# Designing a minibinder for the surface loops of a Bacillales phosphoesterase

A site made mostly of loops poses a mixed chemical problem. Its prolines and aromatic rings offer hydrophobic surface, but they lie among carboxylates and exposed backbone groups that are costly to take out of water without a new hydrogen-bond partner. An 84-residue helical minibinder faced such a site on the putative phosphoesterase SAMN04488137_0998 from Bacillales. All structures and binding effects described here were computed by a prediction model, not measured at the bench.

Target sequence: MNYGIAIFPSTDLKDKINSYRKRYDPHYSIIDPHITLKDPFVASDSEINEIVSYIENVAKTSPPIKIHISRVSSFHPVNNVIYLKVNNTEELSSLHEKLYEGPLQHEHPYNFVPHLTLAQKLSDVEHADVLERLKMVEAEYEETVHEFHLLKRDEESDRWNIYKTFTLGKEA

Starting binder: MEEELKKIVKEIAKDPEKKKALKKIVKILEKAYANGYGGGISESFLKKIVKMFNDSEIGKKLAEAFEKNEIAAYIFVKIAKRYL

This is the structural model for those sequences.
Amino acid sequence: MNYGIAIFPSTDLKDKINSYRKRYDPHYSIIDPHITLKDPFVASDSEINEIVSYIENVAKTSPPIKIHISRVSSFHPVNNVIYLKVNNTEELSSLHEKLYEGPLQHEHPYNFVPHLTLAQKLSDVEHADVLERLKMVEAEYEETVHEFHLLKRDEESDRWNIYKTFTLGKEA
Amino acid sequence: MEEELKKIVKEIAKDPEKKKALKKIVKILEKAYANGYGGGISESFLKKIVKMFNDSEIGKKLAEAFEKNEIAAYIFVKIAKRYL
Repeated sequence: MNYGIAIFPSTDLKDKINSYRKRYDPHYSIIDPHITLKDPFVASDSEINEIVSYIENVAKTSPPIKIHISRVSSFHPVNNVIYLKVNNTEELSSLHEKLYEGPLQHEHPYNFVPHLTLAQKLSDVEHADVLERLKMVEAEYEETVHEFHLLKRDEESDRWNIYKTFTLGKEA
Repeated sequence: MEEELKKIVKEIAKDPEKKKALKKIVKILEKAYANGYGGGISESFLKKIVKMFNDSEIGKKLAEAFEKNEIAAYIFVKIAKRYL
């Protein structure tokens, strides 16, 4: 079973991001706008119960997360992905780190760069064109999220659905 | 930088044991790229690379190349696949 962990932003922010993703992101129909906290990983039915318990404890001791978007950016030339850059605060970085510990010690070779994807799977020509259009968008925005989600991939549809929702700082 | 990475990969690929480590590194990086990442290589993974090559000079050169240039790992994967 394939799982992942993400933050879903508010409906208003999702709708704004989806206005771009509908045209520029082939994943528009398989997952909502999100900030990835943990890359996809495989777990069995017996393993996931321990993982859920671990995540519940992480959530209880983690504060709500401020989502501060500063600008449009890109991972070019590594990936032709255009995204809204999310500031990597201490609270967000700490949450991400804890989700790679304990029963979740999976490989993560890159530095954490929290982001909200606007466009992906672009050719180099498409990337240059789309980036010119999107870099003029005023992106400064803040909100606070109080939840994050364990997602499970549906193997038949390839869609990512919420498996469990966790409340931040519920018992802190 | 590309020319240096070619030399490093060629030397690694001649040793069957080091070639196994090369395959592992490529697989890890390709999975990360498939997930849409594009940031620099983490310090912990740089240390793991050095250990995977048994602290050899060639492993240290590879890790240094990844540390010095954010896209070096991306170029490395493209080069390394020609030898796998």

In the starting model, binder helix 2 lay against target V78, P109 and Y110. The following binder loop formed hydrogen bonds with target D39, N79, P109 and N111. Binder helix 3 placed F45 on target E107 and P109 and paired K48 with that glutamate, while helix 5 covered target P77 and V78.

## The binder loop and its flanking helices

Trial 1 combined G38E and G40Q in the binder loop with E43D in helix 3. G38 had grazed target F75 and V78, G40 had shared a backbone hydrogen bond with target N111, and E43 had only brushed that asparagine. The set was predicted to destabilize the complex greatly. Binder E38 rested on target F75 and Q40 kept the backbone bond, but binder Y74 came away from target P77. A carboxylate against a hydrophobic ring may have been costly, as may the loss of glycine's flexibility.

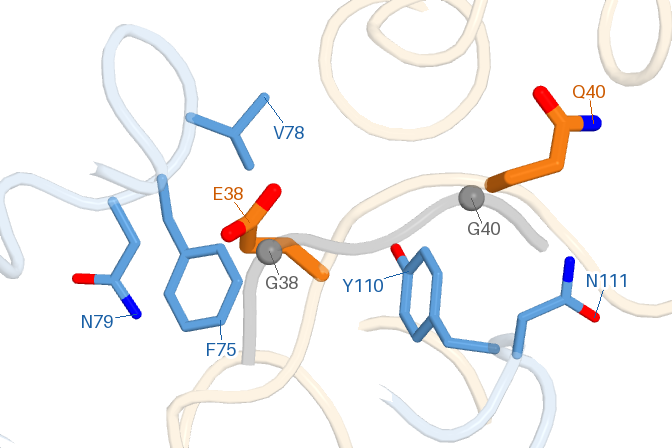
Binder G38E and G40Q near target F75, V78 and N111, with old side chains in gray, new ones in orange and target residues in blue. Throughout, dashed lines are the polar contacts of just the one model drawn; only those that persist from model to model count as bonds in the text.

Trial 2 made K31R and Y33T in binder helix 2, along with F45Y. K31 had no lasting contact, Y33 had leaned on target V78 and Y110 while hydrogen bonding to N79 and Y110, and F45 had touched target E107 and P109. Predicted stability was essentially unchanged, so the starting design remained the running best. Binder T33 preserved the hydrogen bonds and Y45 still covered target P109, suggesting that position 33 did not need a large ring.

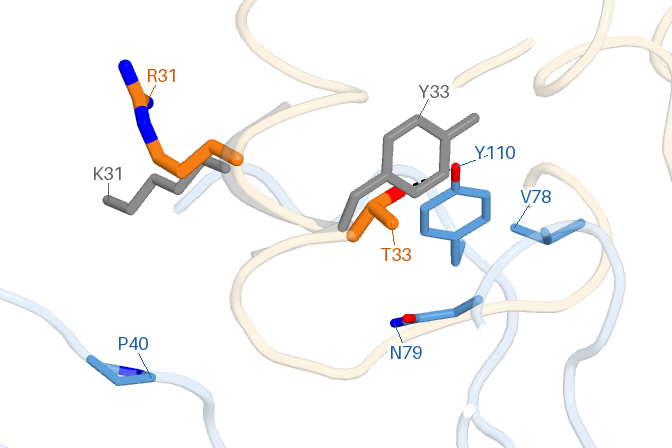
Binder Y33T and K31R with target P40, V78, N79 and Y110.

In trial 3, the binder received I41P, E43F and F45L. Loop residue I41 had sat against target Y110, with E43 near target N111 and F45 on target E107 and P109. These substitutions were predicted to be strongly destabilizing, and the model could no longer place the binder reliably. Proline may have distorted the loop between its backbone hydrogen bonds, although there were no dependable contacts to check this against.

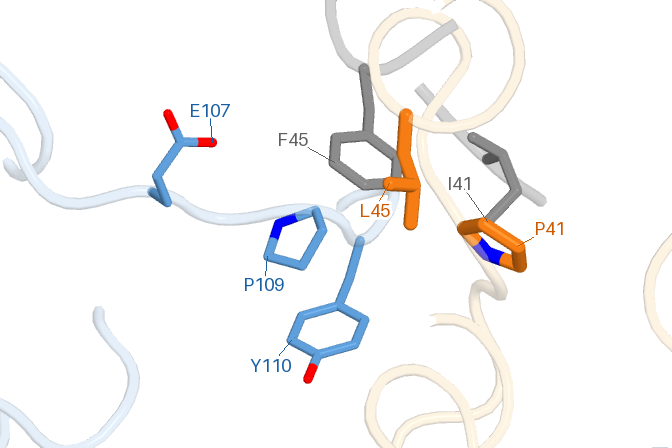
Binder I41P and F45L beside target E107, P109 and Y110.

Trial 4 brought together K31A, S42G and E43Y. Of the original binder residues, only S42 had held the target closely, bonding to the backbone of target P109 through both its hydroxyl and its own backbone. The complex was predicted to be about as stable as before, and the substitutions were not kept. Binder G42 retained the backbone bond, while A31 and Y43 stayed peripheral. The serine hydroxyl therefore seemed dispensable in this combination.

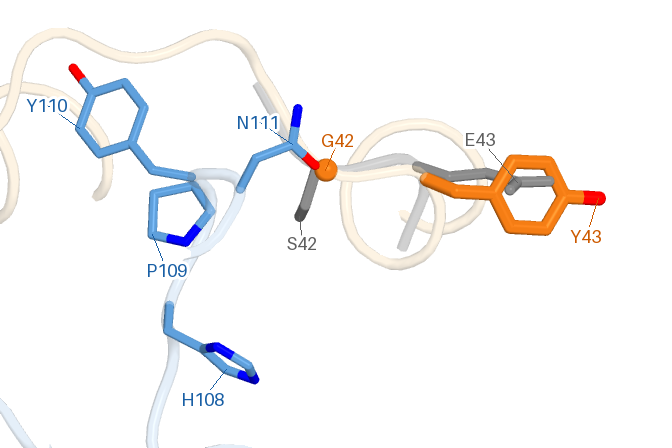
Binder S42G and E43Y along target H108, P109, Y110 and N111.

Trial 5 paired Y37F with E43D at the edge of the interface. Binder loop residue Y37 had hydrogen bonded to target D39, nestled against D39, H108 and Y110, and reached N79 through its backbone. The pair was predicted to destabilize the complex. Binder F37 held on to target N79 and Y110 but lost D39 and H108. Phenylalanine has no hydroxyl to offer a carboxylate, which was a plausible cause, though E43D could have contributed.

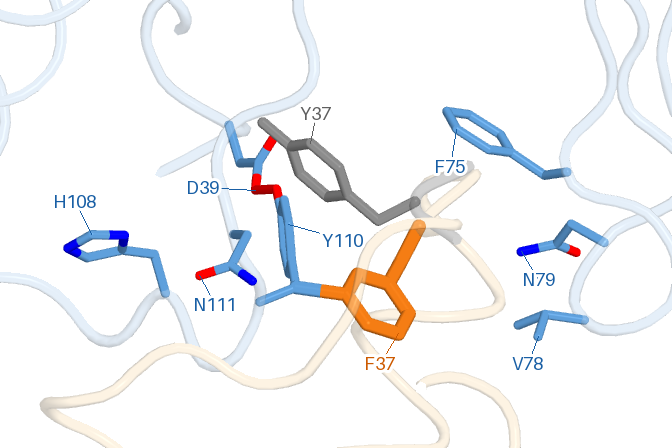
Binder Y37F among target D39, N79, H108 and Y110.

## Around the target's P109 and Y110

Trial 6 introduced I28N, I41F and F45M. Binder I28, in helix 2, and F45 had both covered target P109, while I41 had met target Y110. The prediction was a large destabilization, with no trustworthy bound arrangement. Making one member of this hydrophobic cluster polar while reshaping the others probably spoiled its fit around the target rings.

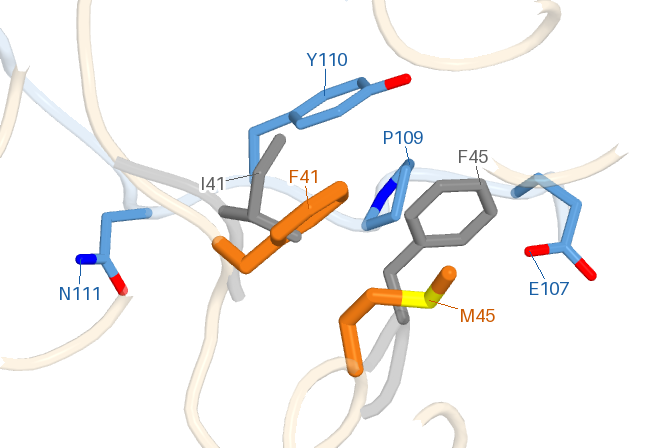
Binder I41F and F45M with target E107, P109, Y110 and N111.

Trial 7 tested I28L and G38A, where the binder's isoleucine had touched target P109 and its glycine had skimmed target F75 and V78. Together they were predicted to destabilize the complex. Binder L28 contacted target E107 instead of P109, and A38 settled against target F75 and V78. The added hydrophobic contact brought no net benefit, perhaps because the loop preferred glycine or because the target proline lost some cover.

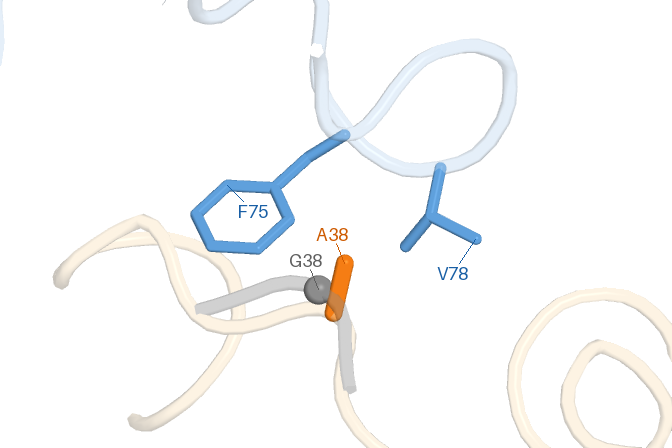
Binder G38A next to target F75 and V78.

For trial 8, the substitutions were L29W, Y37H and S42I. Binder L29, in helix 2, and Y37 had both rested on target Y110, with Y37 also bonded to target D39 and S42 to target P109. Severe destabilization was predicted, and the binder's position became uncertain. Tryptophan and a branched isoleucine might have crowded the target loop, but no single substitution could be blamed.

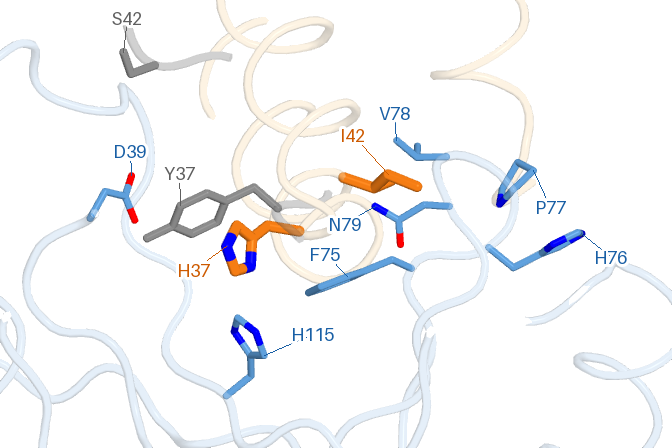
Binder Y37H and S42I, shown with target D39, F75, V78, N79 and H115.

Trial 9 altered the binder loop with G38I, I41E and S42Q. The old residues had, respectively, grazed target F75 and V78, leaned on Y110 and hydrogen bonded to P109. This combination was predicted to destabilize the complex heavily, leaving no reliable binding geometry. Putting a charge in place of a packed isoleucine was one likely penalty, and replacing glycine with a branched residue was another.

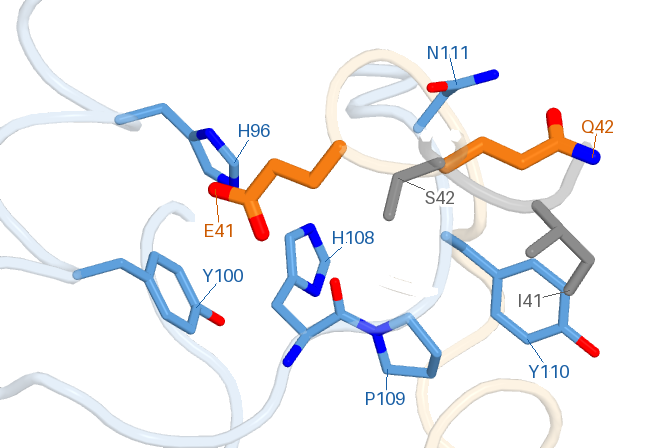
Binder S42Q and I41E laid onto the earlier design's pose, near target H108, P109, Y110 and N111.

Trial 10 placed G40H and S42Y at the binder positions whose backbones had paired with target N111 and P109. The model predicted a destabilized complex. The backbone pairing survived, and binder Y42 spread across target H108 through N111. However, binder F45 lost target E107 and binder Y74 lost target P77, so accommodating the rings may have shifted the flanking helices.

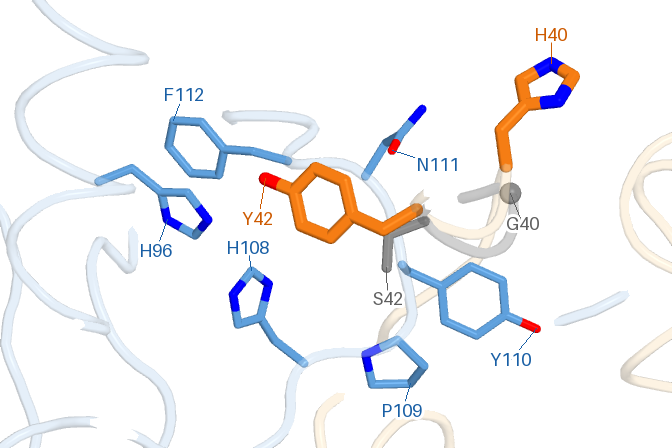
Binder S42Y and G40H against target H108, P109, Y110, N111 and F112.

Trial 11 combined S42E with F45M, replacing the binder serine bonded to target P109 and the ring lying on target E107 and P109. The pair was predicted to destabilize the complex. Binder E42 kept the backbone bond and touched target Y110 and N111, but the hydroxyl bond was gone, and M45 reached only target P109. Since glycine had been tolerated at 42, added bulk or charge there, or the missing ring at 45, seemed a likelier cause than the lost hydroxyl.

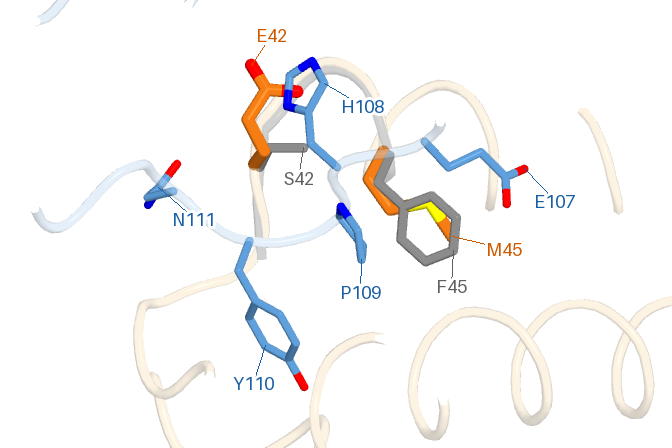
Binder S42E and F45M along target E107 through N111.

## Helix 2 and the loop facing target V78 and N79

Trial 12 joined G38A to I25L in binder helix 2 and E67K in helix 4. Neither helical residue had held a steady target contact, and G38 had lightly touched target F75 and V78. Destabilization was predicted, leaving the starting design as the running best. Binder A38 pressed on target V78, while binder Y33 lost its bond to target N79 and Y37 let go of target D39. As in trial 7, the added methyl group may have disturbed the loop, though indirect effects of the other substitutions remained possible.

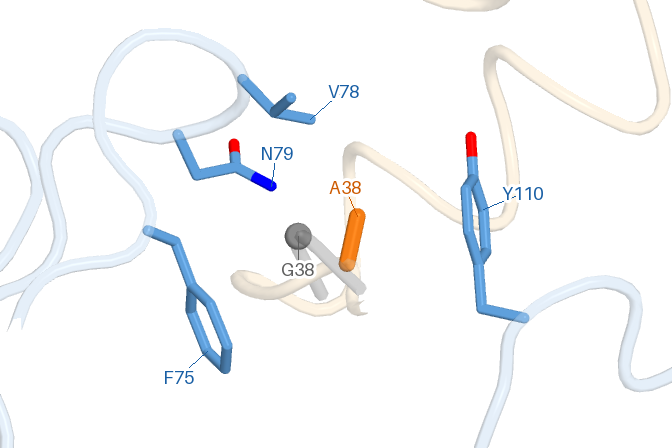
Binder G38A with target F75, V78, N79 and Y110.

Trial 13 made Y33I and A34R in binder helix 2. Y33 had contacted target V78 and Y110 and hydrogen bonded to N79 and Y110, whereas A34 had no persistent partner. The pair was predicted to stabilize the complex and became the running best. Binder I33 kept only the backbone bond to target N79, R34 made no steady contact, and F45 lost target E107. The contacts did not explain the gain.

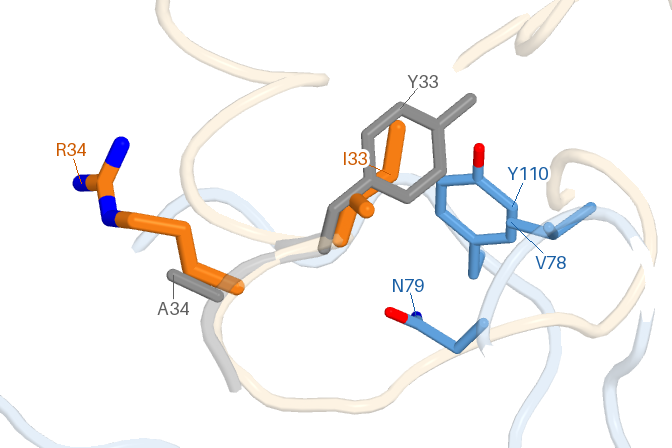
Binder Y33I and A34R near target V78, N79 and Y110.

Trial 14 added Y37W and G38K to that design. There, binder Y37 had engaged target D39, N79 and Y110, and G38 had skimmed target F75, V78 and Y110. A large destabilization was predicted. Binder W37 gave up target D39 for V78, and K38 extended to target F75, V81 and H115. Meanwhile, binder I33 lost target N79 and I41 lost target Y110, suggesting that the larger side chains had displaced the loop.

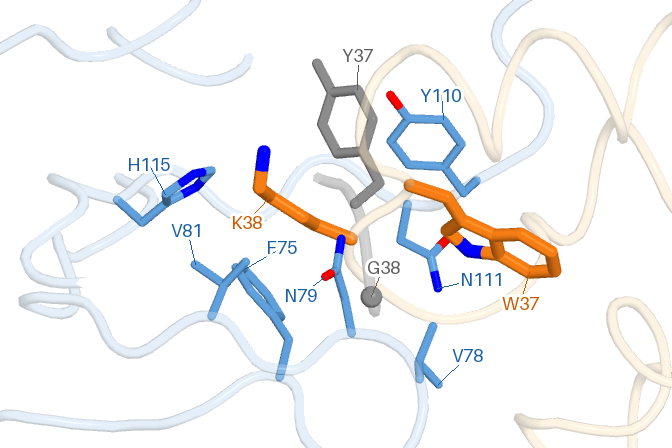
Binder Y37W and G38K among target F75, V78, V81, Y110 and H115.

Trial 15 applied K31Y, I33H and Y37N to the same running best. Binder K31 had just reached target P40, I33 had bonded to target N79 through its backbone, and Y37 had held target D39, N79 and Y110. These substitutions were predicted to stabilize the complex, and all were carried forward. Binder Y31 and H33 hydrogen bonded to the backbones of target P40 and V78, respectively, and N37 preserved the links to target D39, N79 and Y110. Binder N35 also gained contact with target P40, although Y74 no longer rested on target P77. Satisfying exposed backbone groups probably helped, but the individual contributions could not be separated.

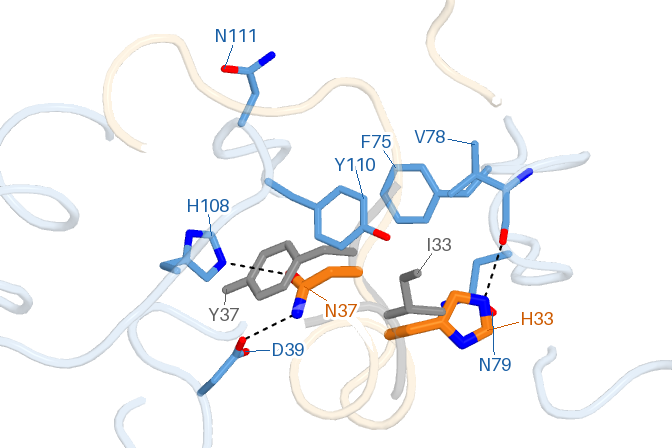
Binder Y37N and I33H with target D39, V78, N79 and Y110.

Trial 16 tried R34Y, N37D and F45D on the updated binder. R34 had brushed target K121, N37 had bonded to target D39 and N79 while touching Y110, and F45 had covered target P109. The set was predicted to destabilize the complex greatly, and no dependable placement emerged. Binder D37 would likely have repelled target D39, while D45 would have been a poor partner for a proline ring.

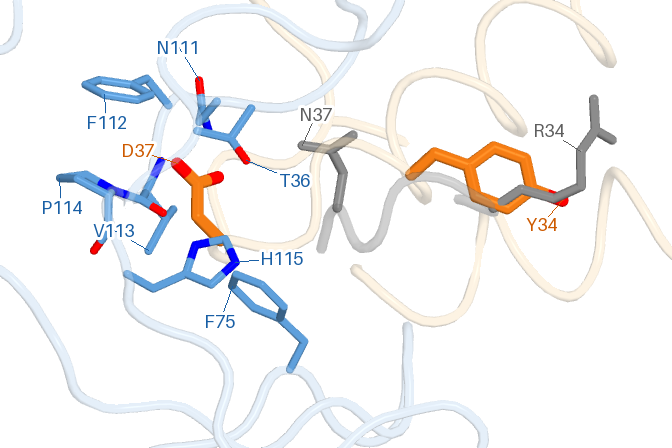
Binder N37D and R34Y laid onto the earlier design's pose, with target T36, F75, N111 and H115.

## The whole interface

The overall best came from trial 15 and carried K31Y, Y33H, A34R and Y37N relative to the start. Its interface was modelled with confidence, and its complex was predicted to be far more stable than the original.

Final binder: MEEELKKIVKEIAKDPEKKKALKKIVKILEYAHRNGNGGGISESFLKKIVKMFNDSEIGKKLAEAFEKNEIAAYIFVKIAKRYL

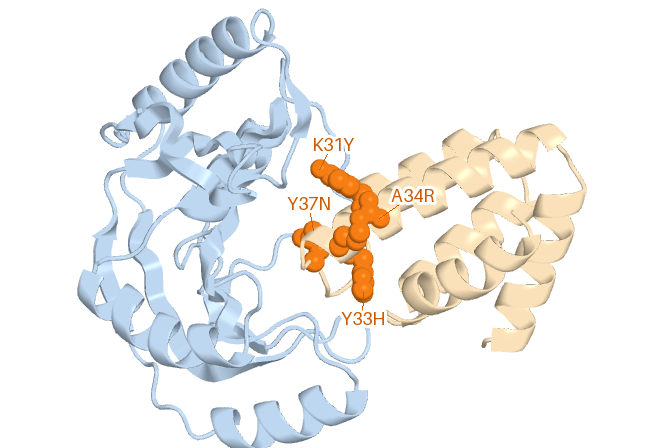
The final complex, with the target in pale blue, the binder in pale orange and side chains that differ from the start as orange spheres.

The predictions favored hydrophobic cover for target P109 and Y110, supplied by binder I28, L29, A32, I41 and F45, with K48 forming a salt bridge to target E107 and I71 resting on target P77. Every variant that replaced binder I41 lost its reliable placement, and tyrosine was the only replacement tolerated at 45. In the binder loop, they favored glycine at 38 and 40 and serine or glycine at 42, with the backbone pairing to target N111 and P109.

Around that core, the predictions favored neutral hydrogen-bonding side chains: a donor at binder 37 for target D39, and Y31 and H33 for the target backbone. Binder position 33 accepted varied side chains, each keeping the backbone bond to target N79. Because substitutions always came in groups, these preferences remained inferences. The changes to avoid were added bulk at the small loop positions, polar or charged residues in the hydrophobic cluster, and an acid facing target D39.